Engineer: The target is a CBS domain-containing protein from unclassified Planctomycetota, possibly just one domain of it: MTKVLQLMTKKLITVGPLDSVEEAVTLLRQRNVRHLLVMQKARLVGIMSDRDVKRVLDPAQTKKRVMAIGGLYFLLEPILVEEIMTRDPVTVPPSASVHEAAELMLKHRFGALPVVRGTRPVGIITETDLLRHYAAQVEPDEAGHRRPRKSRARK

The starting minibinder is: DEELERLFDEFARRVQEYQADPTDENKRRAHKAYHRLYRYVKEKGVFKDLEEMERWLMDKWRALQ

Modelled complex:
């Protein structure tokens, strides 16, 4: 039985609820991730995604004034992470099965779940983690021959 | 207003660091510095509206060029 601990991303990439969405956007890009955990001191208070950001920063849906200084663009009135995050997210323990995590993602339509041990965040598991795991497995064909699969080295 | 000037100086420095080395980390630092300045401006009511704040910021930045 594959456990969440085996597939989860163990490096916690976090922002504070009072950080700006611009800071969060840059961090998402810098770290090449689609989700951030929102931490207030040592407490997990939310989760946010690149989709949450795109919805808020969609020019067709918002009248955000932008100021250009020194080759950078700033929202004149910044948006806070807490304004777009999912509060009190559904979580899983690292000992949970990947099946259980997948069921929760489907039930709640979440692309990612924080992984917590007790109240302490220890990782994040995403739909991409599940797909990567599936893609790394060997597939039998109709004649019973195993078809070679391009596996990725995973740690 | 000494705090406003300090916050602007920090913001300007971070923007200048980005101009010299345009990394994601320097961009993030510049946005963080702007956000701190904005919070101060909003909390203290330094400007009557966003237009006055934007004009002040642009004037201060131009003076450094």

Analyst: All structures and outcomes here come from computation, with no affinity measured.

Engineer: What happens with arginine in place of Lys32 and tryptophan in place of His35, on the binder's second helix?

Analyst: The mutant is predicted to bind far worse, so both edits are dropped. Lys32 forms a salt bridge with the target's Glu23, whereas arginine pairs with its Asp19. Tryptophan keeps histidine's contacts with the target's Pro78 and Leu80 but loses Asp19 and Ser20. The binder's Asp24 also loses its bridge to the target's Arg29. The bulkier side chains may displace the helix, though neither can be blamed alone.

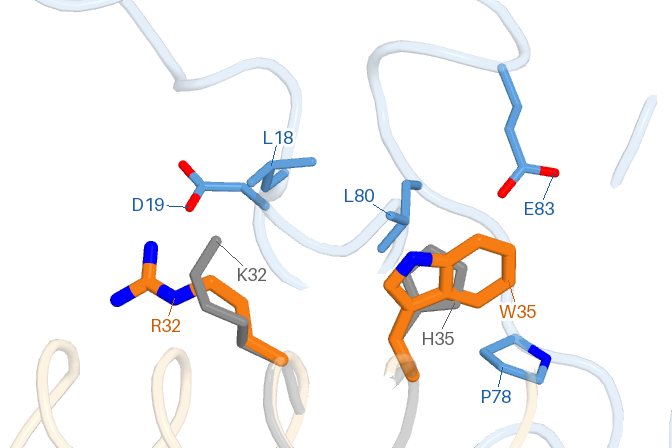
Arginine in place of Lys32 and tryptophan in place of His35 near target Asp19, Pro78 and Leu80, with old side chains gray, new ones orange and target residues blue. The close-ups each come from a single predicted structure, whose polar contacts are dashed; the text follows the consensus of the predictions, so the two can differ.

Engineer: And isoleucine in place of Phe11, in the first helix, with tryptophan in place of Lys27, in the second?

Analyst: Predicted affinity decreases, and neither is kept. Phe11 rests against the target's Ile69 and Phe74, while the smaller isoleucine makes no lasting contact. Tryptophan touches the target's Leu72 as lysine does, without the positive charge near its Arg29. Lost hydrophobic contact is a plausible cause, but the edits aren't separated.

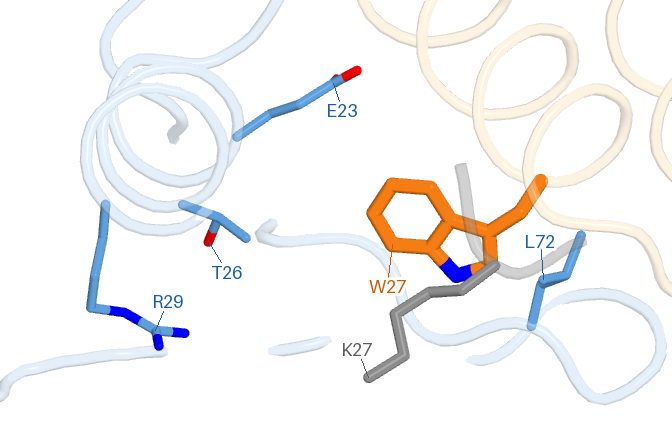
Tryptophan in place of Lys27, with target Glu23, Thr26, Arg29 and Leu72.

Engineer: What about tyrosine in place of Asp24, where the binder's second helix begins?

Analyst: The modelled interface improves, making this the best design so far. Aspartate touches Thr26 and Gln30 on a target helix and forms a salt bridge with Arg29. Tyrosine gives up that bridge but lies against all of them, and the binder's Lys27 now reaches Thr26. A broad ring probably covers this exposed surface better than a short, charged group.

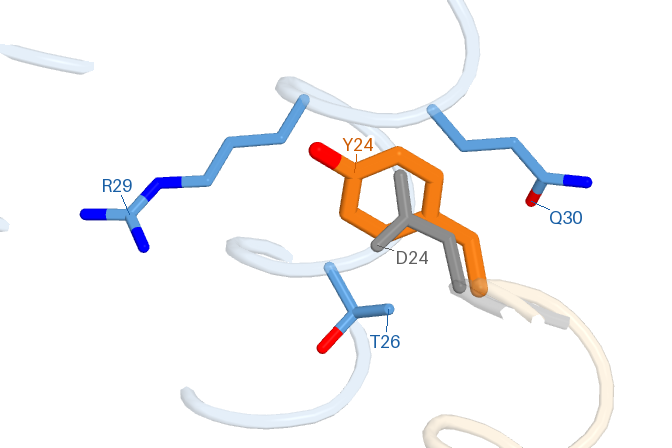
Tyrosine in place of Asp24, with target Thr26, Arg29 and Gln30.

Engineer: How does proline in place of that new Tyr24 fare?

Analyst: It is predicted to bind worse, so tyrosine stays. Proline only grazes the target's Thr26 and Gln30 and no longer meets Arg29. It often suits the start of a helix, but its compact ring seems to lack the reach needed here.

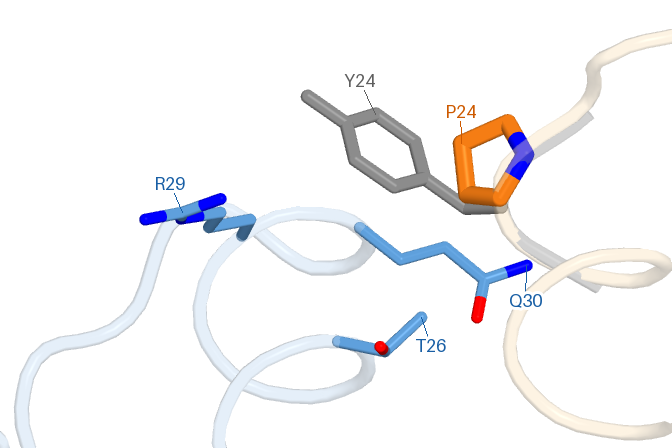
Proline in place of Tyr24, with target Thr26, Arg29 and Gln30.

Engineer: What comes of phenylalanine in place of Tyr18 and tryptophan in place of Tyr34?

Analyst: Predicted affinity hardly changes, and both tyrosines remain. In the first helix, either ring meets the target's Leu72. In the second, tryptophan retains tyrosine's hydrophobic contacts with the target's Met67, Phe74, Leu76 and Pro78, while the hydrogen bond moves from the backbone of Leu76 to that of Leu75. The new rings appear to do much the same work.

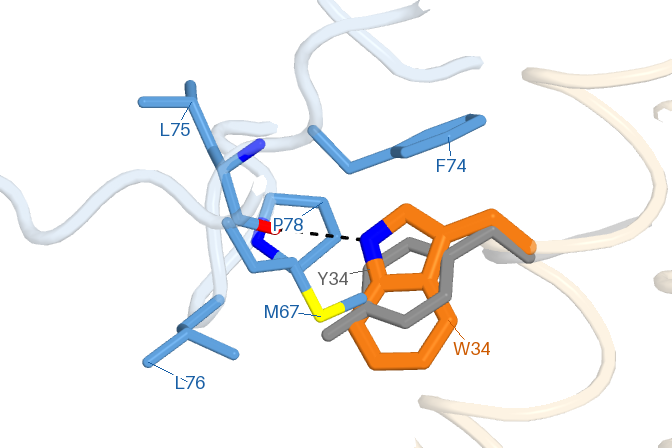
Tryptophan in place of Tyr34, with target Met67, Phe74, Leu75, Leu76 and Pro78.

Engineer: And methionine in place of Leu50, on the binder's third helix?

Analyst: The modelled interface is about as good, so leucine stays. Both lie against Leu76 and Glu77 in a target loop, suggesting that either hydrophobic shape serves.

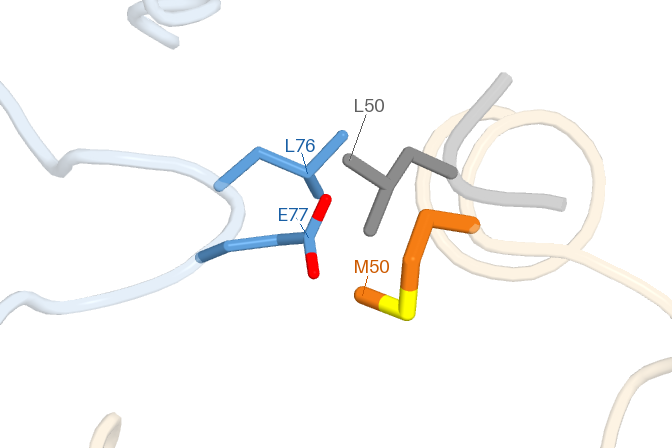
Methionine in place of Leu50, with target Leu76 and Glu77.

Engineer: What about phenylalanine in place of His31, in the second helix, and glutamine in place of Met58, in the third?

Analyst: This mutant is predicted to bind better and becomes the best design so far, with both edits joining Tyr24. Like histidine, phenylalanine contacts the target's Glu22 and Phe74, and its less polar ring may suit that aromatic neighbour. Methionine touches the target's Met67 and Ile69; glutamine keeps Ile69 and hydrogen-bonds to the backbone of Ala68. An amide is a natural partner for an exposed strand backbone, but either edit could account for the gain.

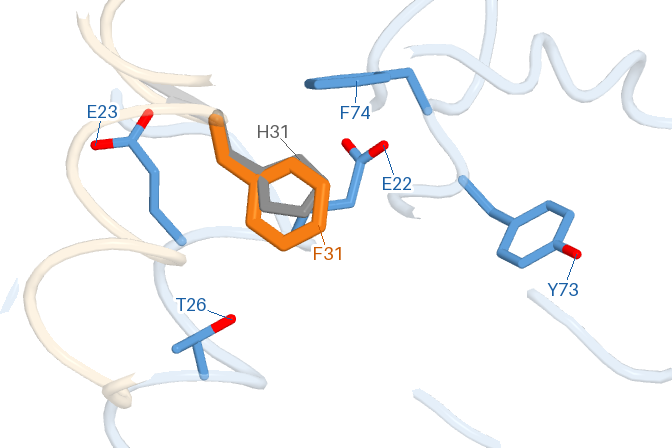
Phenylalanine in place of His31, with target Glu22, Tyr73 and Phe74.

Engineer: What does aspartate in place of Glu51 do in the third helix?

Analyst: Predicted affinity holds steady, and the edit isn't adopted. Glutamate just brushes the target's Arg65, while aspartate forms a salt bridge with it. Exposed charge pairs often add little, because water already stabilizes both partners.

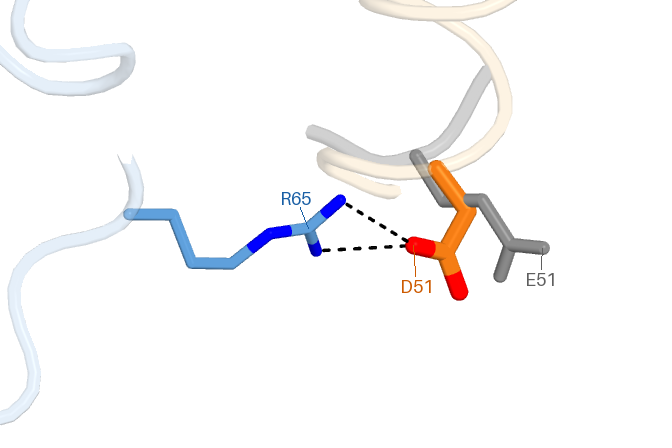
Aspartate in place of Glu51, with target Arg65.

Engineer: And proline in place of Glu2, at the binder's N-terminus?

Analyst: It is predicted to bind about equally, so glutamate stays. Neither residue has a steady contact with the target.

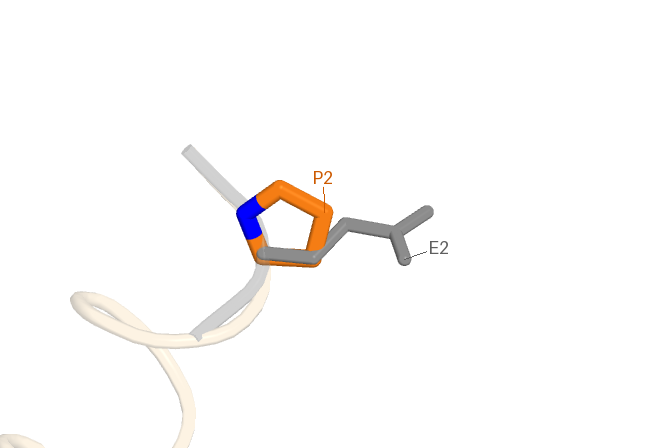
Proline in place of Glu2, with no target residue near enough to draw.

Engineer: How about glutamate in place of Lys27, together with aspartate in place of Glu51?

Analyst: The modelled interface is essentially unchanged, and neither is kept. Glutamate preserves lysine's contacts with the target's Thr26 and Leu72 and turns a like-charge encounter with Arg29 into a salt bridge. Aspartate again pairs with the target's Arg65. The charges match better, so these contacts don't explain the lack of gain.

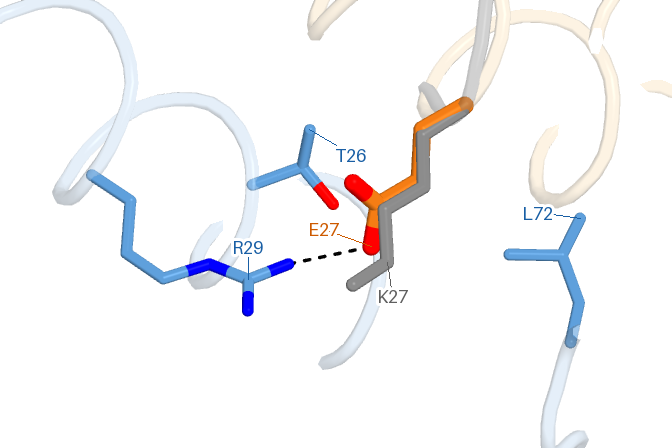
Glutamate in place of Lys27, with target Thr26, Arg29 and Leu72.

Engineer: What does phenylalanine in place of Tyr18 do by itself?

Analyst: Predicted affinity stays level, so tyrosine remains. Both rings touch the target's Leu72, which suggests the hydroxyl contributes little.

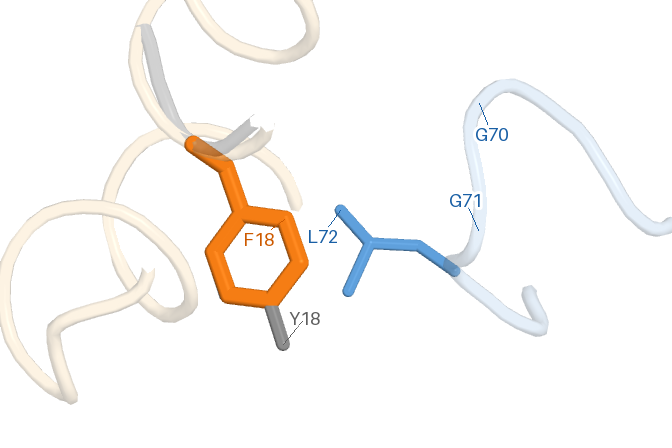
Phenylalanine in place of Tyr18, with target Gly70, Gly71 and Leu72.

Engineer: And histidine in place of Asn26, in the binder's second helix?

Analyst: The mutant is predicted to bind much as before and is set aside. Although this helix supplies many contacts, neither side chain here engages the target consistently.

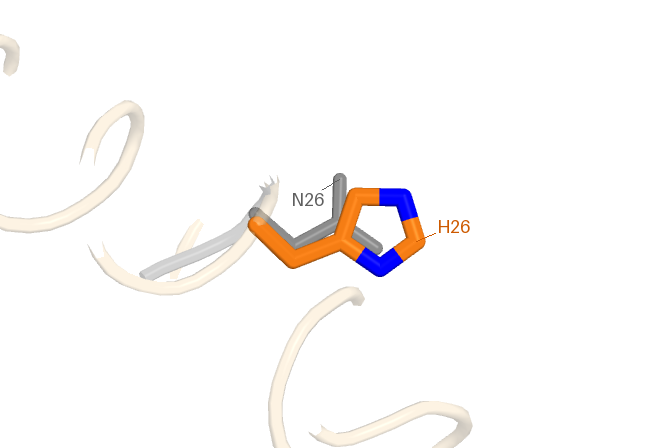
Histidine in place of Asn26, with no target residue near enough to draw.

Engineer: What about phenylalanine in place of Tyr38, further along that helix?

Analyst: The modelled interface neither improves nor deteriorates appreciably, and tyrosine stays. Phenylalanine keeps the contacts with the target's Glu77 and Pro78, so this hydroxyl also looks dispensable.

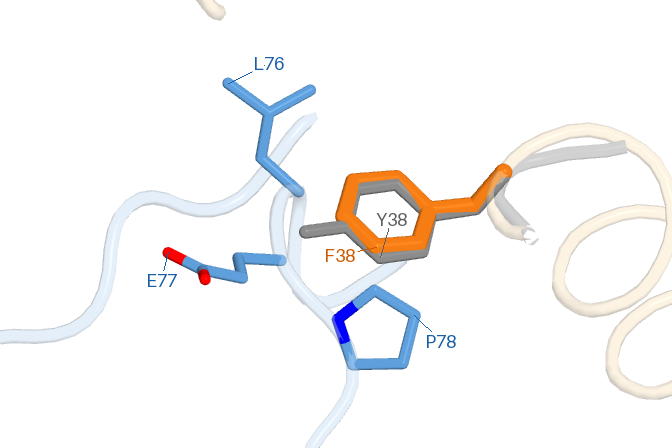
Phenylalanine in place of Tyr38, with target Leu76, Glu77 and Pro78.

Engineer: What happens with arginine in place of Glu51?

Analyst: Predicted affinity is about the same, so glutamate stays. Arginine puts a like charge beside the target's Arg65, which glutamate scarcely reaches. Since neither attraction nor repulsion registers, this position is probably peripheral.

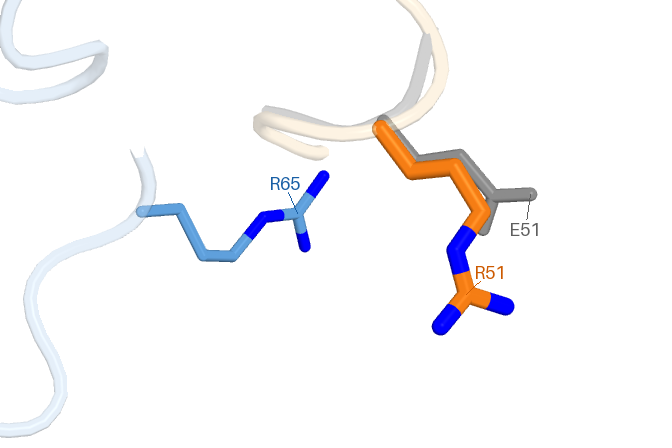
Arginine in place of Glu51, with target Arg65.

Engineer: And aspartate in place of Lys32 with lysine in place of Tyr38?

Analyst: The modelled interface deteriorates sharply, and both are discarded. Aspartate pairs with the target's Arg29, replacing the bridge to Glu23. Lysine abandons the ring's contacts with the target's Glu77 and Pro78, bridging to Glu22 and hydrogen-bonding to the Leu75 backbone. Meanwhile the binder's Tyr24 loses the target's Thr26, Arg29 and Gln30. The binder appears to shift into a poorer position, though which edit drives that is unclear.

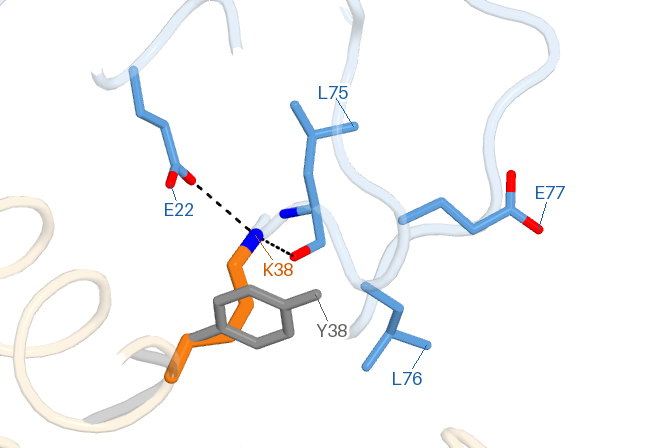
Lysine in place of Tyr38, with target Glu22, Leu75, Leu76 and Glu77.

Engineer: What about leucine in place of Tyr18?

Analyst: It is predicted to bind similarly, and tyrosine is retained. Leucine still meets the target's Leu72, so a hydrophobic side chain seems sufficient, with or without a ring.

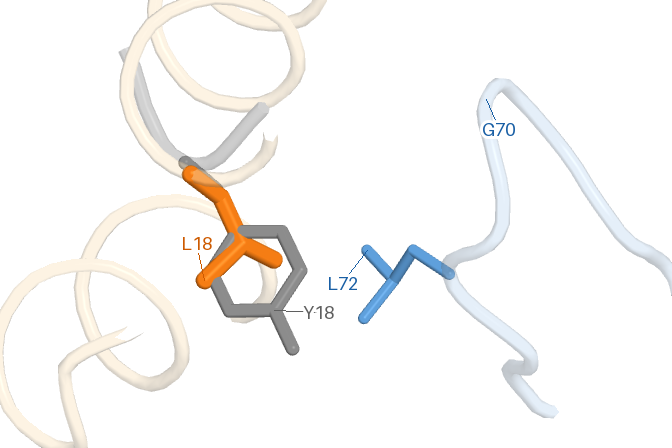
Leucine in place of Tyr18, with target Gly70 and Leu72.

Engineer: Which design comes out best overall?

Analyst: The one with tyrosine in place of Asp24, phenylalanine in place of His31 and glutamine in place of Met58. It is predicted to bind far better than the start, with a confidently modelled interface: DEELERLFDEFARRVQEYQADPTYENKRRAFKAYHRLYRYVKEKGVFKDLEEMERWLQDKWRALQ

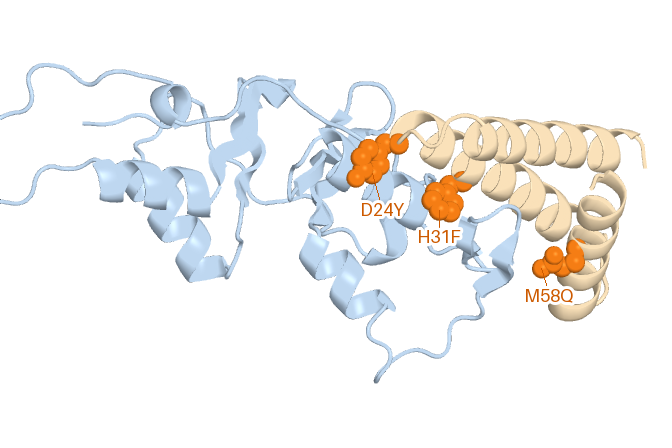
The whole final complex, with the target pale blue, the binder pale orange and the side chains changed from the start as orange spheres.

Engineer: So what does this target want from a binder?

Analyst: The predictions favor covering its hydrophobic strands and neighbouring loops. The binder's Phe11, Phe31 and Tyr34 gather around the target's Phe74, while Val15 and Trp61 meet Ile69, and Leu50, Met53 and Leu57 cover Leu76 and Met67. Several of these are never varied, so their role is inferred from contacts.

On the binder, the predictions favor a broad ring at 24 against the target's helix, and phenylalanine at 31 together with glutamine at 58, which bonds to a target strand. Position 18 accepts aromatic or aliphatic side chains, 34 and 38 tolerate the other aromatics tried, and 50 takes leucine or methionine.

They argue against proline at 24 and, on the evidence of paired edits only, against shrinking Phe11, enlarging His35, putting lysine at 38 or replacing Lys32, the partner of the target's Glu23. Extra salt bridges from binder positions 27 and 51 bring no predicted gain.